Q: What surface of the target does this binder cover?

A: It covers the ends of two helices and their adjoining loops on ribosomal protein uL18, from the large subunit of Blochmanniella pennsylvanica. The patch mixes hydrophobic side chains with exposed backbone. All structures and binding outcomes here come from computational prediction, not measurement.

Q: Here is the target: MNKKDARIKRAVKTRKKLYKLDAIRLVIHRTCRHIYAQIIAKDNSNVLVAASTTEKLISSQLTTTSNKKAAAIVGKIIAERAIKKGIINVSFDRSGFKYHGRVKMLADRARQTGLSF

And here is the starting design, a 72-residue minibinder: SEAMRLKERLLRKLRAALELIKSKGAEGSRYYRAVKLMEKVILEEDRSAEYYKNFMRQHGRFMQRFRDDVNQ

Structure prediction before any mutation:
């Protein structure tokens, strides 16, 4: 790869950073019993898409609503709902939770389903 | 109508994207599955012209991510 191609790639990377600063956010929260995901408009103005294990549609697929399997299903559902609304590119906001376990599982499944972050 | 023309244009872009991803040997990838889901979503119902314009922009950014990943 020549210097021009490397420079172009860096410019693309920089544009992606700028979009994140002004981007729609995928926010997660987990409690002892439930896992929540929201896609929030810029400036926290609106919740555009939501999914959680408190919904009967999701909880009925699960024996337990707070494990890694539950996180993966929430991740799949939030991504499907987002894409249906034309939302594909988001910034991931783990809300202070560490990126492992249930949080990582949700994010991984959301990416596998089609969200870009 | 404008909306119908934009829907048809978007479907053509999605189908071209599926072929591009396949041609790069990535038919089993998350990128291929994602574009298949986008195609399904667009086919399910008629939407406004603004919806299709926004979806095209989002799809373009998504495909740039795919191209970047393939060229690593």
């Amino acid at each position: 790869m020549n210097k021009k191609d490397a420079r172009i790639k860096r410019a693309v990377k920089t544009r992606k950073k700028l979009y994140k600063l002004d981007a729609i956010r995928l926010v997660i929260h987990r409690t002892c019993r439930h896992i929540y995901a929201q896609i929030i408009a810029k400036d926290n103005s609106n919740v555009l898409v939501a999914a959680s294990t408190t919904e009967k549609l999701i909880s009925s697929q699960l024996t337990t609503t707070s494990n890694k399997k539950a996180a993966a299903i929430v991740g799949k559902i939030i991504a499907e709902r987002a894409i249906k609304k034309g939302i594909i590119n988001v910034s991931f906001d783990r809300s202070g939770f560490k990126y492992h376990g249930r949080v990582k599982m949700l994010a991984d499944r959301a990416r596998q389903t089609g969200l870009s972050f | 109508s404008e909306a119908m023309r934009l829907k048809e244009r978007l479907l053509r872009k999605l189908r071209a994207a599926l072929e591009l991803i396949k041609s790069k040997g990535a038919e089993g990838s998350r990128y291929y599955r994602a574009v298949k889901l986008m195609e399904k979503v667009i086919l399910e119902e008629d939407r406004s012209a603004e919806y299709y314009k926004n979806f095209m922009r989002q799809h373009g950014r998504f495909m740039q991510r795919f191209r970047d990943d393939v060229n690593q």

How do they fit together?

A: The binder's second helix lays Ala34, Leu37, Met38 and Val41 across the target around Ile83, Ile88 and Gly114. A binder loop and the third helix add hydrogen bonds along the target's backbone from Lys84 to Asn89. Each candidate is one mutation of the incumbent, the best design so far, and is compared with it.

Q: True or false: mutating Arg65 to Pro would outperform the starting design.

A: False, it is predicted to underperform badly. Arg65, in the third helix, only grazes the target's Ser116 and Phe117, yet with proline no reliable binding arrangement emerges. Proline lacks the backbone hydrogen a helix needs, so the likely problem is distortion of the binder itself.

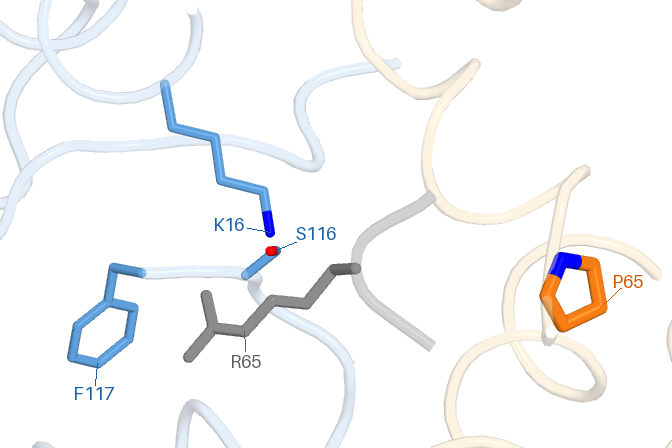
Arg65 to Pro, overlaid on the earlier design's pose, with the old side chain gray, the new one orange, and target Lys16, Ser116 and Phe117 blue. The close-ups each come from a single predicted structure, whose polar contacts are dashed; the discussion ignores those that don't recur across predictions.

Q: Choose one label for Arg47 to Gln: beneficial, detrimental or neutral.

A: Detrimental, and strongly so in the prediction. Arg47 reaches from the binder's loop to hydrogen bond with the backbone of target Lys84. With glutamine, the binder cannot be placed with confidence. A shorter, uncharged side chain may serve poorly at this helix end, where backbone carbonyls tend to favor positive charge.

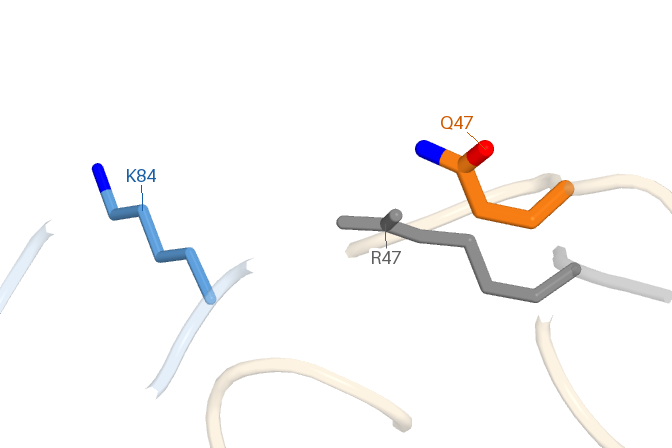
Arg47 to Gln, beside target Lys84.

Q: How would you describe the impact of Arg30 to Leu on binding?

A: Very negative, most likely. Arg30, in the second helix, rests against target Arg111 despite their shared positive charge. Leucine removes that repulsion, but the modelled complex becomes uncertain. Arginine's length or polarity may be worth more here than the charge costs.

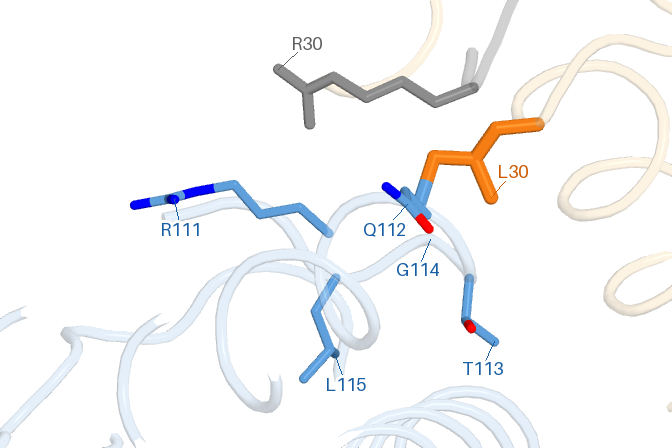
Arg30 to Leu, with the target stretch from Arg111 to Leu115.

Q: If Phe55 to Trp went into the binder, would the complex be more or less stable?

A: Much less stable, by prediction. Phe55, in the third helix, sits against target Gly86 and Ile88, whereas the tryptophan candidate finds no convincing fit. Glycine lets a ring come close to the backbone, and there may be no room for a larger one.

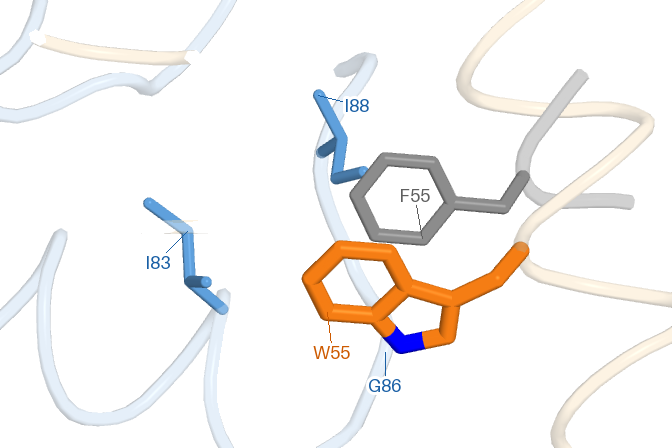
Phe55 to Trp, near target Ile83, Gly86 and Ile88.

Q: Is Arg47 to Leu expected to increase affinity for the target?

A: No, a decrease is expected. Leucine's side chain cannot make arginine's hydrogen bond to the backbone of target Lys84, and the binder's placement is again doubtful. With both a polar and a hydrophobic replacement faring worse, this loop position seems to need arginine's reach or charge.

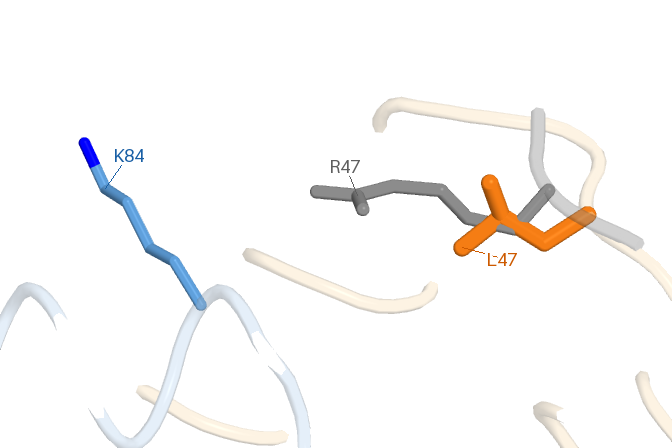
Arg47 to Leu, beside target Lys84.

Q: True or false: Arg61 to Thr would bind better than the incumbent.

A: False, it is expected to bind worse. Both residues touch target Asn89 from the third helix. Elsewhere, binder Arg65 gains a hydrogen bond to the backbone of target Ser116, while binder Arg47 loses its bond to Lys84. The shift may be unfavorable, or threonine's branching near the backbone may weaken the helix.

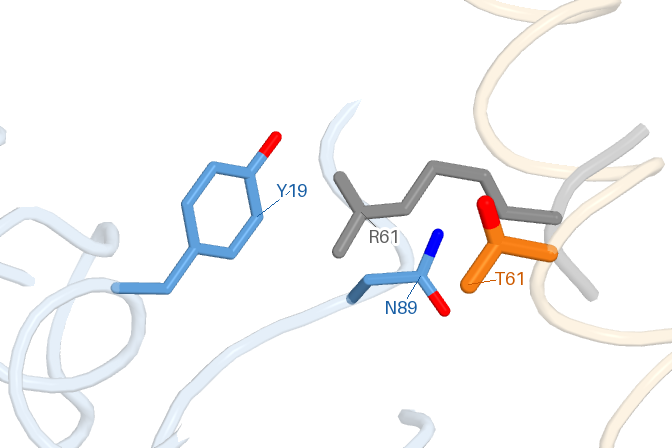
Arg61 to Thr, with target Tyr19 and Asn89.

Q: Is Ala34 to Ile beneficial, detrimental or neutral?

A: Detrimental, by a wide predicted margin. Alanine's methyl group lies against target Gly114, and with isoleucine there is no trustworthy arrangement of the two chains. The second helix probably passes too close to the target here to admit a larger side chain.

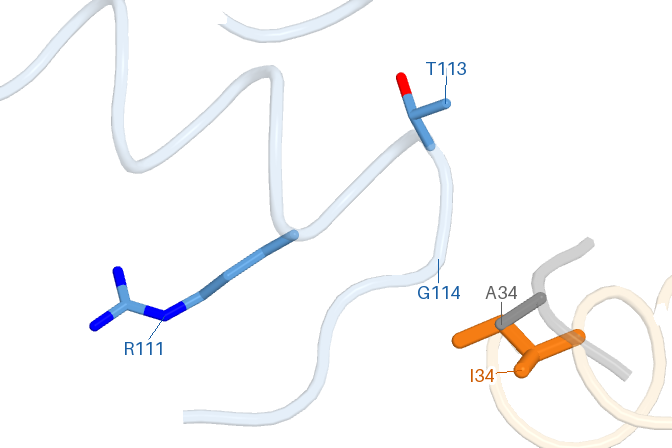
Ala34 to Ile, near target Arg111, Thr113 and Gly114.

Q: What impact would Met38 to Trp have on binding?

A: Negligible, as modelled. Tryptophan keeps methionine's contact with target Ile88 and adds packing against Gly114 and a hydrogen bond to its backbone. Binder Tyr51 and Gln58 also gain bonds to the target backbone. However, binder Arg30 and Leu37 lose their packing against Arg111 and Ile83, and Arg47 loses its bond to Lys84. The changes appear to cancel, and methionine stays.

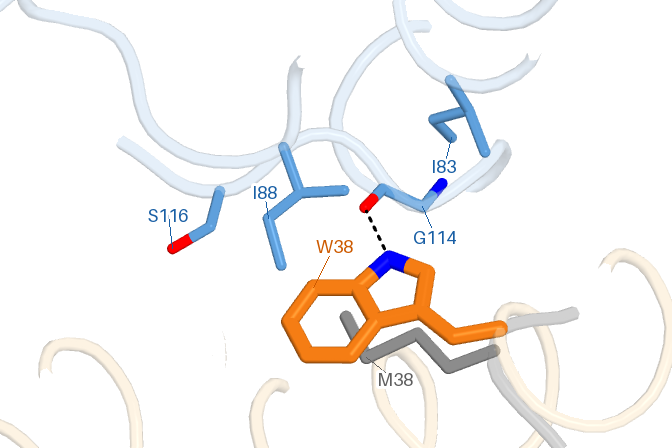
Met38 to Trp, among target Ile83, Ile88, Gly114 and Ser116.

Q: With Ala17 to Ser, would the complex be more or less stable?

A: More stable, the prediction says, so this becomes the incumbent. Position 17 is in the first helix, and neither residue keeps in contact with the target. Binder Asp68 newly touches target Val12, which could reflect a subtle repositioning, but the contacts offer no direct explanation.

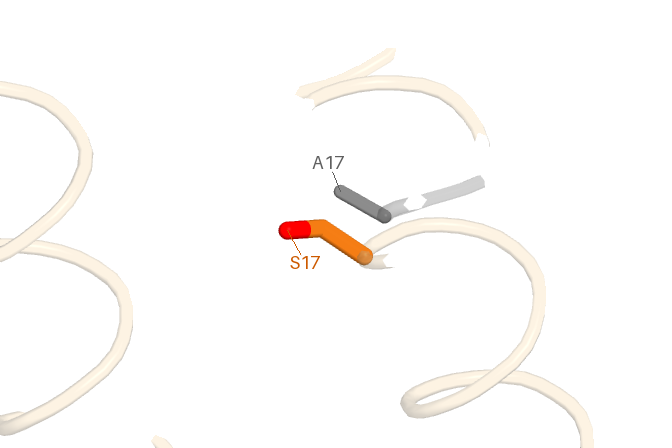
Ala17 to Ser, with no target residue close enough to draw.

Q: Should Arg30 to Ser raise the affinity?

A: No, a decrease is expected. Serine touches target Gln112 in place of Arg111. Binder Arg65 now approaches Arg111, so like charges still meet, and binder Asp68 leaves Val12. Together with the leucine result, this suggests that arginine's long side chain provides useful packing.

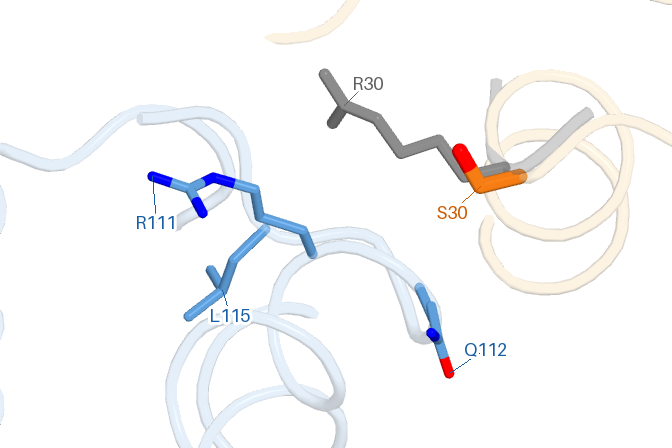
Arg30 to Ser, with target Arg111, Gln112 and Leu115.

Q: True or false: the Ala34 to Met candidate would outperform the incumbent.

A: False, its computed binding is far worse. Alanine's close fit against target Gly114 gives way to an unresolved complex. Methionine is flexible and suits helices, yet it fares as poorly as isoleucine, which points to size as the shared problem.

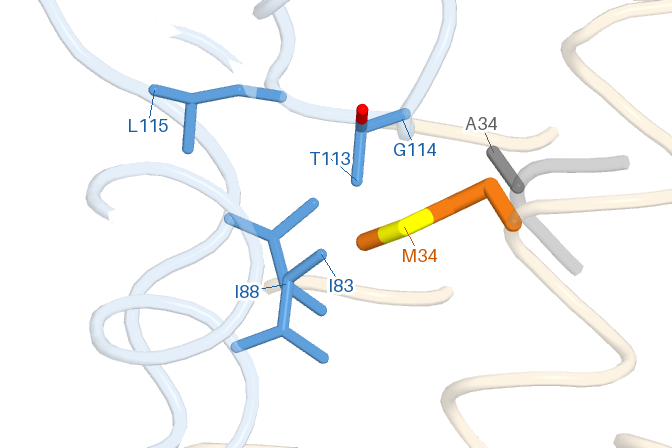
Ala34 to Met, with target Ile83, Ile88 and Thr113 to Leu115.

Q: Which label fits Gln58 to Ile: beneficial, detrimental or neutral?

A: Detrimental, with a large predicted loss. From the third helix, Gln58 contacts target Ile88 and hydrogen bonds to the backbone of Ile88 and Asn89, as well as to Asn89's side chain. Isoleucine's side chain cannot hydrogen bond, probably explaining why this candidate has no well-defined position on the target.

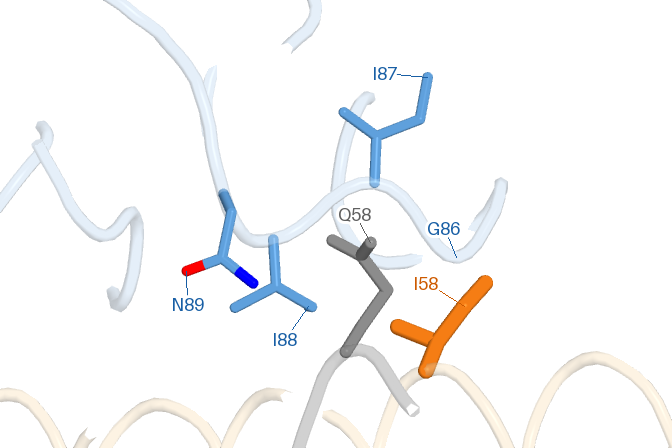
Gln58 to Ile, along the target loop from Gly86 to Asn89.

Q: How would Arg65 to Lys affect binding?

A: Positively, according to the prediction, and Lys65 joins Ser17 in the incumbent. In the previous incumbent, Arg65 hydrogen bonds to target Ser116 and leans on Phe117. Lysine only brushes them, and binder Asp68 loses its contact with Val12, so the contacts do not explain the gain. Unlike proline, lysine is comfortable in a helix.

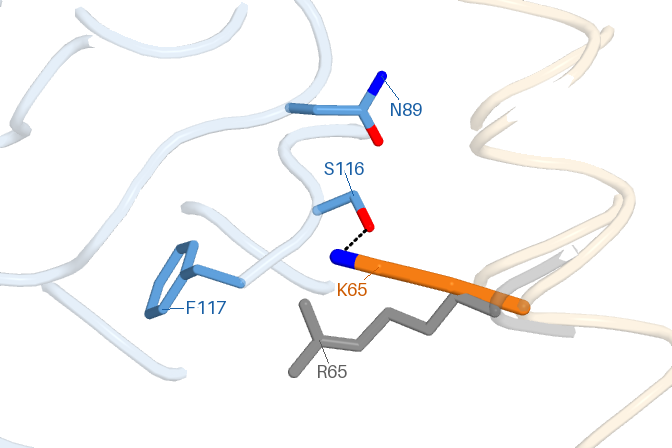
Arg65 to Lys, near target Asn89, Ser116 and Phe117.

Q: Would Asn54 to Ser make the complex more or less stable?

A: Far less stable, as computed. Asn54, in the third helix, hydrogen bonds to the backbone of target Gly86. Serine makes no lasting contact, presumably because it is too short. Binder Arg30 and Leu37 also lose their packing against target Arg111 and Thr113, so this bond may help seat the wider interface.

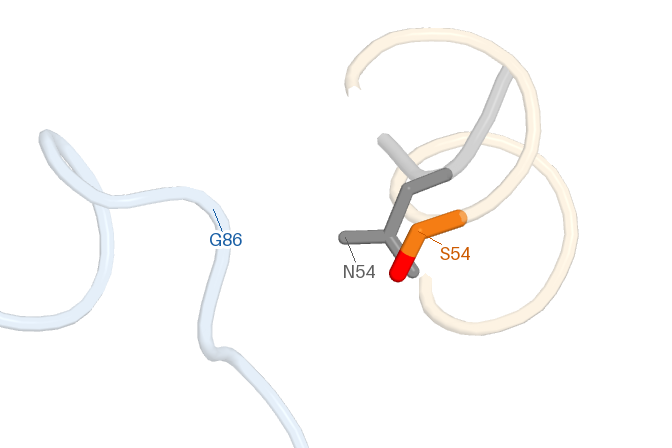
Asn54 to Ser, beside target Gly86.

Q: Is Met56 to Lys expected to increase affinity?

A: Yes, a large increase is expected, and Lys56 is carried forward. Neither residue holds a target contact, but further along the third helix, Arg61 now meets target Tyr19 and Gln64 meets target Arg15. Binder Arg30 also comes near the like charge of Arg111. Lysine may suit this position's surroundings better and help the helix settle, though that is an inference.

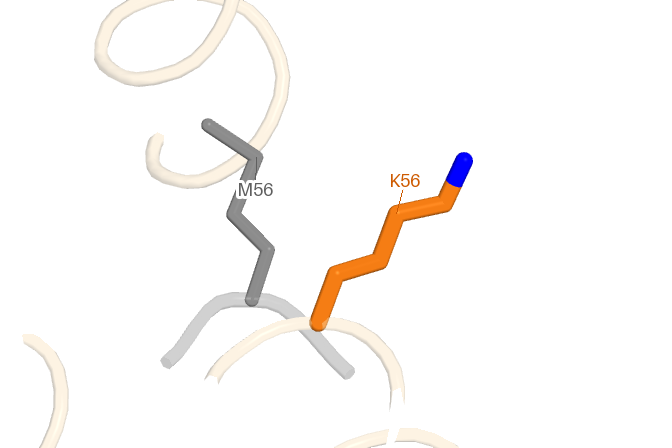
Met56 to Lys, with no target residue near enough to show.

Q: True or false: Gln58 to Glu would beat the incumbent.

A: False, the two are predicted to tie, so glutamine stays. Glutamate preserves the hydrogen bonds to target Ile88 and Asn89 and adds packing against Asn89, while binder Arg30's charge is no longer close to Arg111. Set beside the isoleucine result, this suggests that shape and hydrogen bonding matter more here than charge.

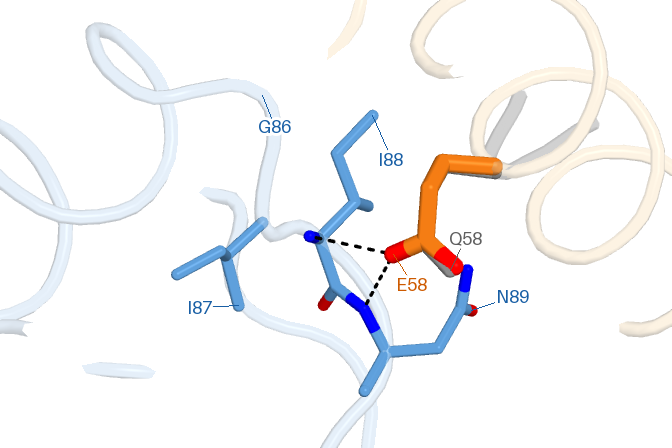
Gln58 to Glu, along target Gly86 to Asn89.

Q: Would you label Val41 to Ile beneficial, detrimental or neutral?

A: Neutral in the prediction, and valine is kept. Either residue presses against target Ile83 and Lys84 from the second helix. Binder Phe55 gains contact with Ile83 as Leu37 loses it, and Arg47's bond to Lys84 disappears. The extra carbon seems to rearrange the packing without improving it.

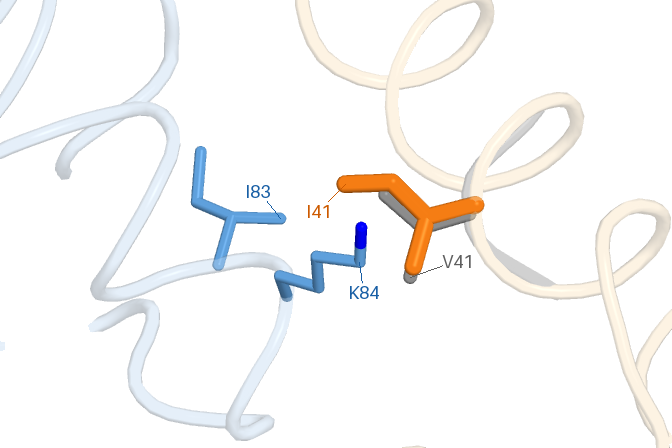
Val41 to Ile, against target Ile83 and Lys84.

Q: How would you describe the impact of Arg61 to Phe?

A: Negative, as predicted. Arg61 lies against target Tyr19 and Asn89, whereas phenylalanine only skims Asn89. Binder Tyr51 gains contact with Gly86 and Arg30's charge moves clear of Arg111, but Arg47 loses its bond to target Lys84 and Gln64 leaves target Arg15. As with threonine, the cost may lie in giving up a long, flexible, charged side chain.

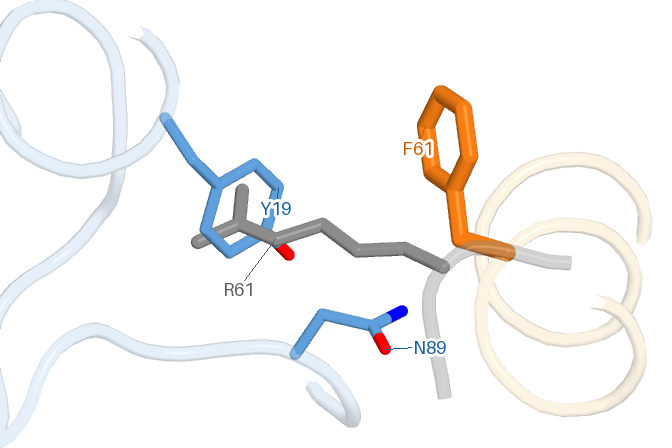
Arg61 to Phe, with target Tyr19 and Asn89.

Q: Which design comes out best overall?

A: The one combining Ala17 to Ser, Met56 to Lys and Arg65 to Lys. It is predicted to bind far better than the start, with a confidently modelled interface in which binder Asp68 touches target Val12 and forms a salt bridge with Arg15.

Its sequence is: SEAMRLKERLLRKLRASLELIKSKGAEGSRYYRAVKLMEKVILEEDRSAEYYKNFKRQHGRFMQKFRDDVNQ

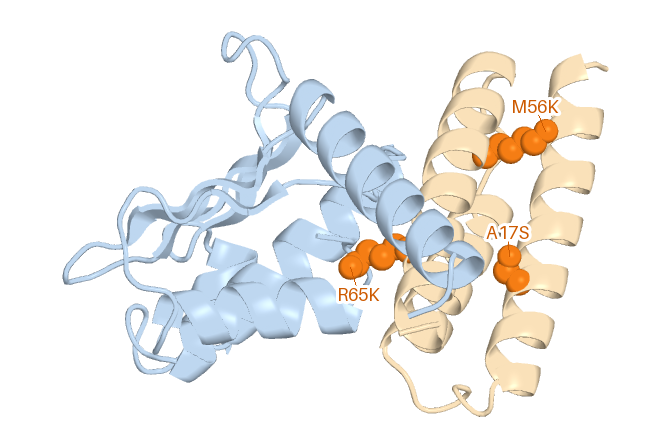
The final complex, with the target pale blue, the binder pale orange, and the side chains that differ from the start as orange spheres.

Q: What does this target want from a binder?

A: The predictions favor closely fitted hydrophobic packing around the target's Ile83 and Ile88, supplied by binder Leu37, Met38, Val41, Phe55 and Phe62, with a small Ala34 opposite target Gly114. They also favor polar side chains that reach the target's exposed backbone: Arg47 and Tyr51 to Lys84, Asn54 to Gly86, and glutamine or glutamate at 58 to Ile88 and Asn89.

Around that core, they prefer arginine at binder positions 30 and 61, along with Ser17, Lys56 and Lys65, which help despite having little or no target contact. Tryptophan at 38 and isoleucine at 41 are tolerated without benefit. The predictions argue against added bulk at 34 or 55, shorter side chains at 30, 47, 54 or 61, a hydrophobic replacement at 58, and proline at 65 in the third helix.